Mutations in a nanobody against a PhnB-like protein

The target was a PhnB-like domain-containing protein from Bacteroidota, possibly a single domain of it.

Target sequence: MIKLNTYINFKNNECLGAMEFYQSILGGNLNVMSVKGSPMEDAFPDGINILHADLTGDDFTIQGTDIANPDVEATNGIVSITLNCPNLEDMRNKFARLSEGGKTVHPIMTFFAGSMGNVVDKYGVRWGIFTEEKE

Starting nanobody, numbered sequentially along the chain: QVQLVESGGGLVQAGGSLRLSCAASGSTISDYFIGWYRQAPGKQRDFLAVIDLTGNTYYADSVKGRFTISRDNAKNTAYLQMNSLKVEDTAVYYCAALNVKTTGKAYWGQGTQVTVSS

Modelled complex:
């Protein structure tokens, strides 16, 4: 069976802070491997902190790194991560949390299939936060 | 646990080329960062190149433009293409695999000798 995962290339050594931020919102087990102390320590300039991070919950996996291309711009917007929330309270909470320091793309709106809002978080990651519940 | 075996070393004239292979067994390398290192007699082990899970590559300045790391996950093998070899490249070459998805354990091969003659 094919499994699809999100792999985020963070800039400015934001991987650890971002993954901890997502853990505080989504839960899950966060495993972090630093560049320092690894056999690849000498491969990277000073200030590159995280070789790999893995946040795993029951129904999701989010991965990230600091070692990717540091010049990658976070303004693309072609891809969004979608959260399917069990109810309106959860959706509003996650939308508010992910919006902290970020940019609302579309405020939460009710439509025929449920309710949804879109945000780019403070790390440049684009999210769609959805629930089947209506106001 | 992954086991690594390097091959492809040997004697080569300066300016020549060699392709090293790092064959893995015991686990697939798809979850591993793969690196190449070398150690000349009496010196510390030097980093040369690394390739991450998504295919991005990173090189030491001393080999940038001359060496190319690659991987073939279907063959469970990584490679180091070495061009424009210099006498200073004479060393034992090692590959390493770093399991970035679990405990971060690193695995090393036994090495292959590369000797560059003038």
């Amino acid at each position: 069976m094919i499994k699809l995962n999100t792999y985020i290339n963070f800039k400015n050594n934001e991987c650890l802070g971002a993954m901890e931020f997502y853990q505080s919102i989504l839960g899950g087990n966060l495993n972090v491997m630093s560049v320092k102390g690894s056999p690849m320590e000498d491969a990277f300039p000073d200030g590159i902190n995280i070789l790999h991070a893995d946040l795993t919950g029951d129904d999701f996996t989010i991965q990230g790194t600091d070692i990717a291309n540091p010049d990658v711009e976070a303004t693309n917007g072609i891809v969004s991560i979608t959260l399917n929330c069990p109810n309106l309270e959860d959706m509003r909470n996650k939308f508010a949390r992910l919006s902290e320091g970020g940019k609302t793309v579309h405020p939460i709106m009710t439509f025929f299939a449920g309710s949804m809002g879109n945000v780019v978080d403070k790390y440049g990651v684009r999210w769609g936060i959805f629930t089947e519940e209506k106001e | 646990q992954v086991q690594l075996v390097e091959s492809g070393g040997g004697l080569v004239q300066a300016g020549g080329s060699l392709r090293l292979s790092c064959a893995a067994s015991g686990s697939t390398i798809s979850d591993y960062f793969i690196g190449w290192y070398r150690q000349a007699p009496g010196k510390q082990r030097d980093f040369l190149a690394v390739i991450d899970l998504t295919g991005n590559t990173y090189y030491a300045d001393s080999v940038k433009g001359r060496f190319t790391i690659s991987r073939d996950n279907a063959k469970n093998t990584a490679y180091l293409q070495m061009n424009s070899l210099k006498v200073e490249d004479t060393a034992v070459y090692y590959c390493a695999a770093l399991n970035v998805k679990t405990t971060g354990k690193a695995y090393w091969g036994q090495g292959t000798q590369v000797t560059v003659s003038s």

All structures here were computed, and every binding outcome is a prediction drawn from them, not a measurement.

Trial 1 made F33D in CDR1 with T102L and T103I in CDR3. The variant was predicted to bind less strongly than the reference, which was the starting nanobody. The mutations traded an aromatic ring for a charge and two small polar side chains for hydrophobic ones. Neither design could be placed reliably on the target, so contacts could not explain the difference. The mutations were dropped.

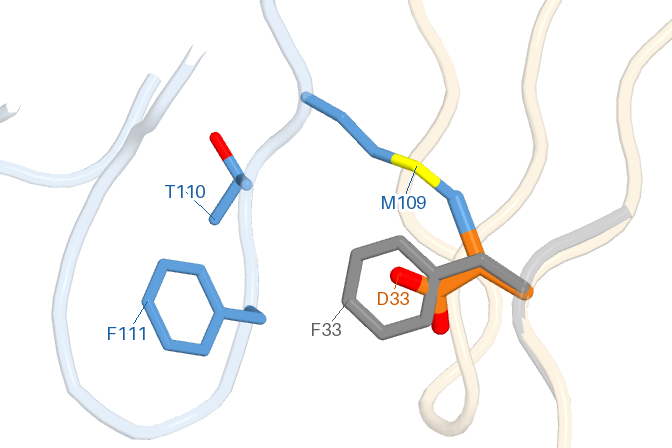
F33D near target M109, T110 and F111, with the old binder laid onto the new pose, the old side chain gray, the new one orange and target residues blue. Each close-up shows one of several predicted models, with close polar atoms joined by dashes; the description keeps to bonds found in a majority of the models.

Trial 2 combined Y58N in CDR2 with A106F in CDR3. The predicted effect on binding was positive. A defined pose emerged, in which N58 hydrogen-bonded to the backbone of target A43, in a helix, and F106 lay against target loop residues P39 and M40. A short amide suits an exposed backbone group, and a phenyl ring offers proline and methionine far more nonpolar surface than alanine does. Either mutation or both could have been responsible. This variant became the reference.

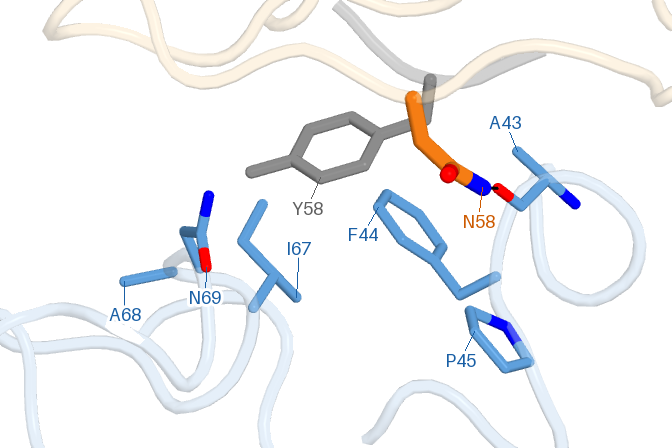
Y58N with target A43, F44, P45 and I67.

Trial 3 introduced A96P and L98T, both in CDR3. Their modelled effect on binding was detrimental. In the reference, A96 only grazed target M40, while L98 nestled among target M33, P39 and M40. The variant had no dependable pose. Threonine was probably too short and polar to cover that hydrophobic patch, and proline may have strained the base of the loop, though the two effects were not separated. The reference stayed.

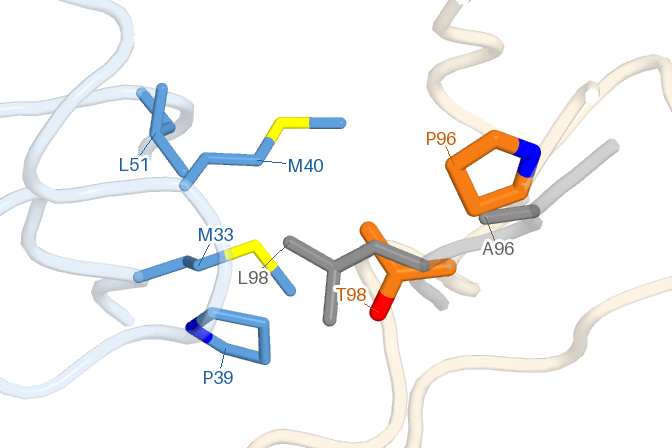
L98T and A96P with target M33, P39, M40 and L51.

Trial 4 changed CDR2 with L53M, T54H and N56R. According to the model, the set likely diminished binding. L53 and T54 had both rested against Y7, on a target strand. H54 kept that contact, but M53 left it and only brushed target H52. N56 had hydrogen-bonded to target N9 and touched A68, whereas the longer R56 hydrogen-bonded to both Y7 and N9 and reached N69. Elsewhere, framework F47 met target D42, and binder D52 lost target I67. The added hydrogen bonding may not have made up for the lost packing. None of the three was kept.

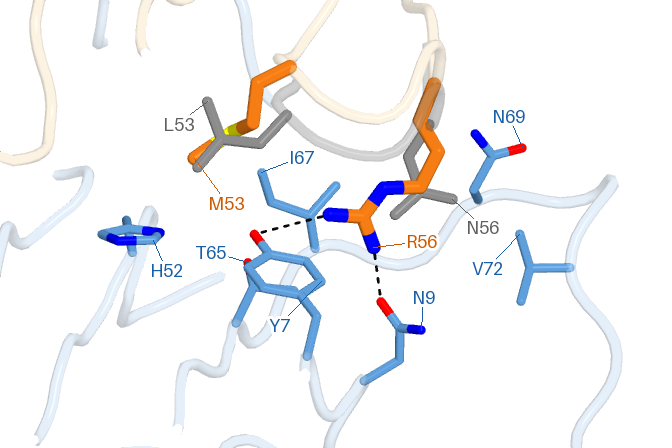
N56R and L53M with target Y7, N9, H52, I67 and N69.

Trial 5 made I34W in CDR1 with V50F and N58I in CDR2. Versus the reference, the variant was predicted to bind worse. I34 had been at the fringe of target M40, V50 had fitted against target M40, A43 and F44, and N58 had bonded to the A43 backbone. The new pose was uncertain. Two large rings may have crowded spaces suited to smaller residues, and an isoleucine side chain cannot form the asparagine's hydrogen bond. The set was discarded.

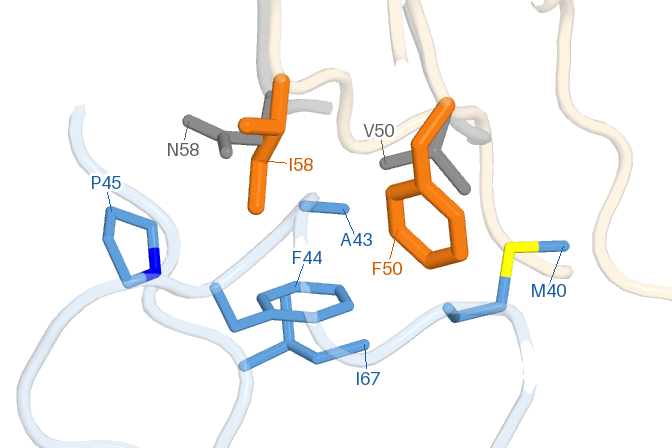
V50F and N58I with target M40, A43, F44 and P45.

Trial 6 placed one mutation in each CDR: F33I, L53D and V100F. The variant was expected to bind far less strongly than the reference. Binder F33 had filled a hydrophobic patch formed by target M40, F44, L51 and I67, while L53 had leaned on target Y7 and V100 on target H52. No reliable placement remained. Shrinking the central ring, putting a charge beside Y7 and adding bulk at H52 were all plausible causes. The reference was unchanged.

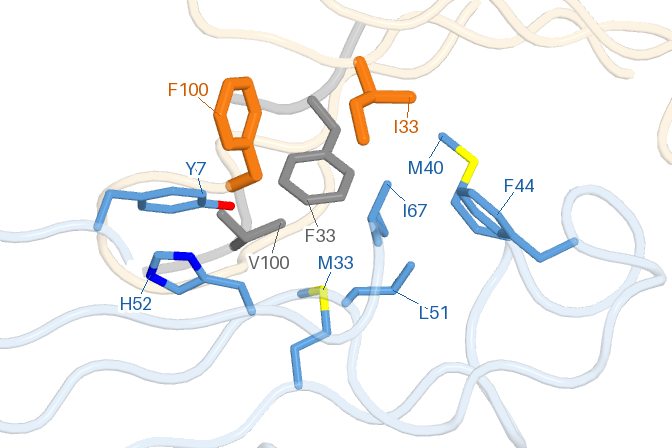
F33I and V100F with target M40, F44, L51, H52 and I67.

Trial 7 tested T54Y alone in CDR2. Its computed effect on binding was negative. The threonine had sat against target Y7, and with tyrosine the model could not settle on a pose. Two tyrosine rings can pack well together, but the larger side chain may not have been accommodated with the neighboring binder residues as they stood. The mutation was not adopted.

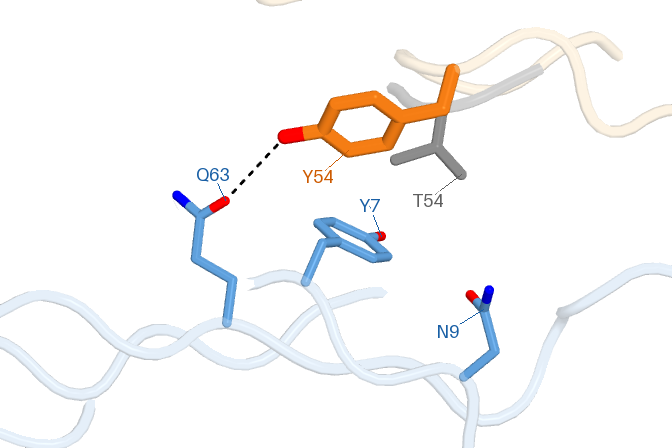
T54Y with target Y7, N9 and Q63.

Trial 8 paired F33L in CDR1 with N56L in CDR2. The predicted effect on binding was strongly detrimental. The reference had used F33 to cover target M40, F44, L51 and I67, and N56 to bond with target N9 beside A68. The variant could not be positioned with confidence. Leucine offered less surface than the ring at one site and no side-chain hydrogen bond at the other, so both mutations may have contributed. Both were dropped.

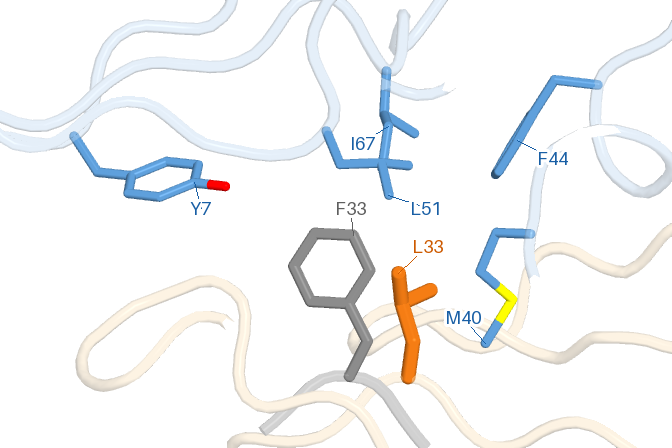
F33L with target M40, F44, L51 and I67.

Trial 9 made the single CDR3 mutation K101V. From the model, it likely diminished binding by a large margin. K101 had lain along target H52 and hydrogen-bonded through its own backbone to target N31, and the variant had no well-defined pose. Valine retains the backbone groups, but its short, branched side chain may have lost the reach to H52 or shifted the loop. Lysine was retained.

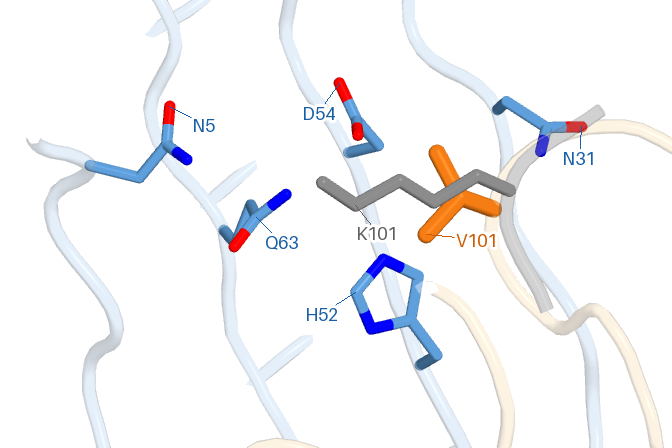
K101V with target N31, H52 and D54, the variant laid onto the earlier design's pose.

Trial 10 tested D52L alone in CDR2. Compared with the reference, it was predicted to bind worse. The aspartate had touched target I67, and the leucine variant's placement was unreliable. Leucine would seem the better partner for an isoleucine, so that contact did not explain the result. Competition for space with binder F33, which also touched I67, was one possibility. The reference stood.

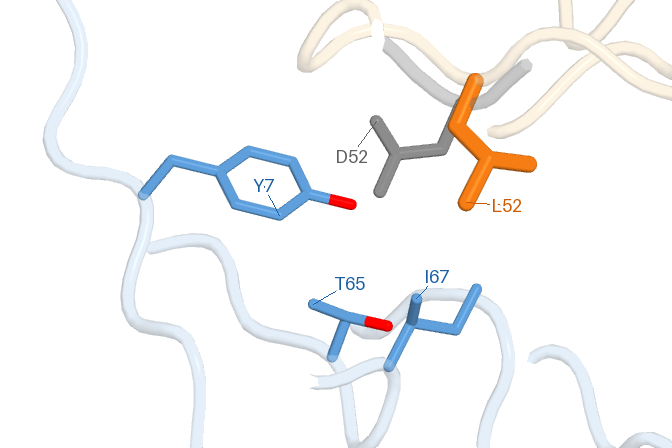
D52L with target Y7, T65 and I67.

Trial 11 combined G35N in CDR1, N56R in CDR2 and K101R in CDR3. The variant was predicted to bind much less strongly than the reference. G35 had skimmed target M40, N56 had engaged target N9 and A68, and K101 had met target N31 and H52. No trustworthy pose was found. Each replacement was larger than the original, which suggested crowding. R56 had been compatible with a pose in trial 4, so the other two may have mattered here. None was carried forward.

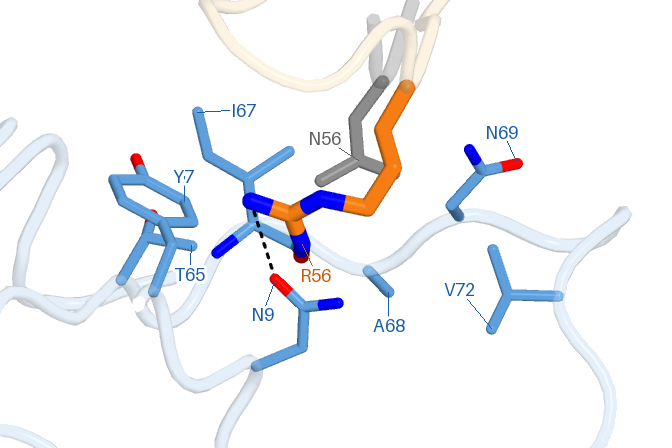
N56R with target Y7, N9, I67, A68 and N69.

Trial 12 brought together F33L in CDR1 and D52L in CDR2. The modelled effect on binding was negative. L33 kept target M40 and L51 but gave up the ring's contacts with F44 and I67. L52 held target I67, as the aspartate had, and extended to F44. The two leucines thus shared the patch that F33 had covered. However, binder L53 lost target Y7 and binder N56 lost target A68, which may have offset any benefit. The pair was set aside.

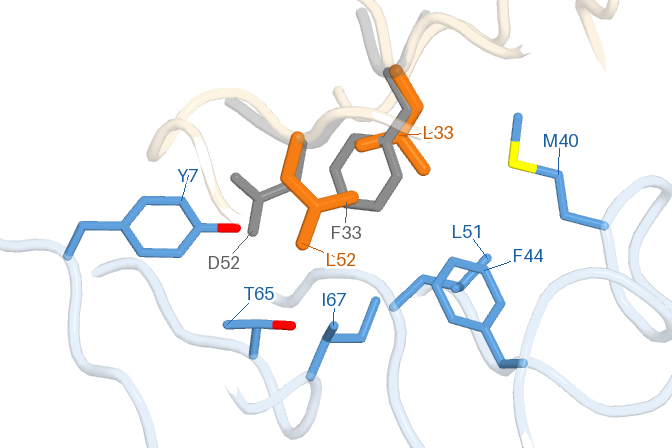
F33L and D52L with target M40, F44, L51 and I67.

Trial 13 made F33V in CDR1 with D52L and T54Y in CDR2. The predicted effect on binding was favorable. V33 retained only target M40 from the ring's former partners, while L52 spread from target I67 to F44 and L51. Y54 stayed against target Y7, as threonine had, and its hydroxyl could reach far enough to hydrogen-bond with target Q63. Binder N56 gained a hydrogen bond to the target I67 backbone, although V50 lost target M40 and L53 lost target Y7.

D52L and T54Y had each been predicted to weaken binding alone, so their value depended on context. The small valine may have made room for L52 to enter the hydrophobic patch, letting CDR2 settle in a position that suited Y54. F33V was never tested alone, and the gain could be assigned only to the combination. This variant became the reference.

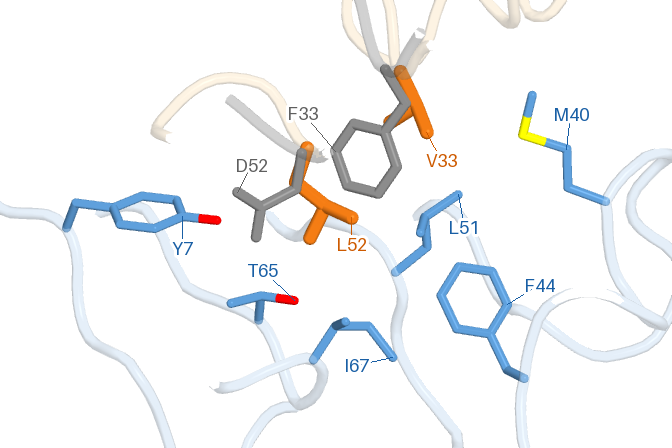
D52L and F33V with target M40, F44, L51 and I67.

Trial 14 introduced N56H and N58A in CDR2 with A97K in CDR3. The model indicated that they likely diminished binding greatly. N56 had rested on target I67 and hydrogen-bonded to its backbone and to target N9. N58 had bonded to the target A43 backbone, and A97 had made slight contact with target M40. The variant lacked a convincing pose. Histidine may not have matched the amide's geometry, alanine had no polar side chain, and lysine brought a long, charged group near a hydrophobic surface. The reference was kept.

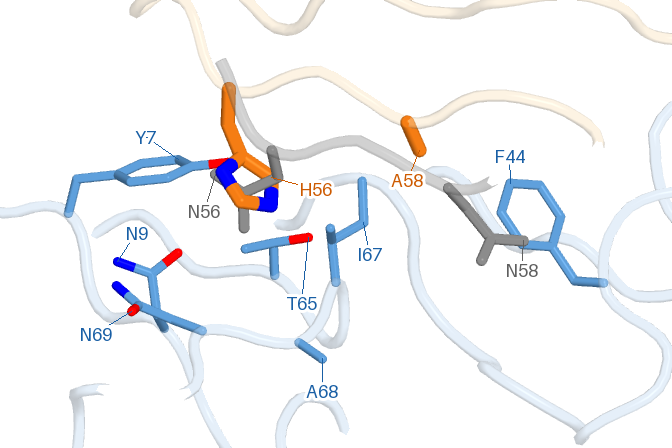
N56H and N58A with target N9, F44, I67 and A68.

Trial 15 tested K105E alone in CDR3. Versus the reference, it was predicted to bind better. Neither the lysine nor the glutamate made a consistent contact with the target, so the contacts did not explain the gain. The charge reversal may have acted indirectly, perhaps through the shape of the loop next to binder F106. The mutation was carried forward.

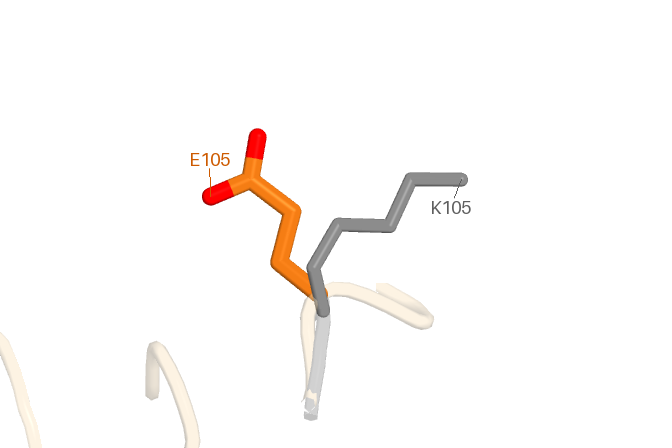
K105E, with no target residue close enough to be drawn.

The best design overall was that of trial 15, carrying F33V, D52L, T54Y, Y58N, K105E and A106F. It was predicted to bind far better than the starting nanobody, with moderate confidence in the modelled interface.

Final sequence: QVQLVESGGGLVQAGGSLRLSCAASGSTISDYVIGWYRQAPGKQRDFLAVILLYGNTNYADSVKGRFTISRDNAKNTAYLQMNSLKVEDTAVYYCAALNVKTTGEFYWGQGTQVTVSS

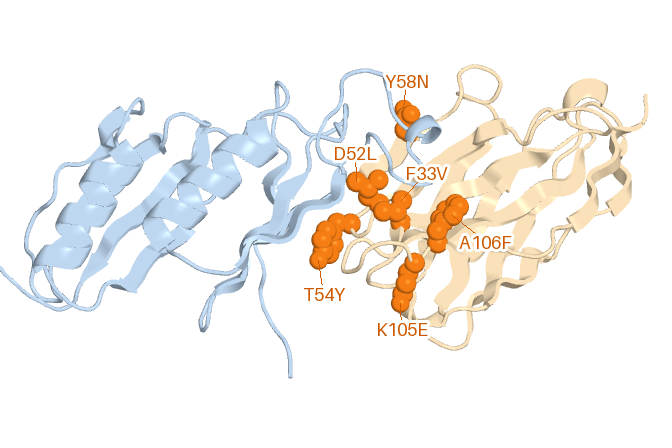
The whole final complex, with the target pale blue, the binder pale orange and the side chains that differ from the start as orange spheres.

Against this target, the predictions favored well-fitted hydrophobic side chains over a largely nonpolar surface. Binder L98 and F106 covered target P39 and M40, with L98 also reaching target M33. Binder V33 met target M40 and L51, leaving F44, L51 and I67 to binder L52. Binder F47 and V50 lay against target A43, and V100 against target M33 and H52.

Around that core, the predictions favored precisely placed polar groups: asparagine at binder 56 for target N9 and the I67 backbone, asparagine at 58 for the A43 backbone, and tyrosine at 54 for Y7 and Q63. Lysine was preferred at binder 101, which finally lay against target D54, and glutamate at 105 for reasons that remained unclear.

The predictions argued against valine at binder 101, and against adding L52 or Y54 singly while F33 remained. They also disfavored replacing N56 or N58, making 98 small and polar, or enlarging 34, 35, 50, 97 or 100, although those mutations were seen only in combinations. Binder positions 33, 52 and 54 were best chosen together.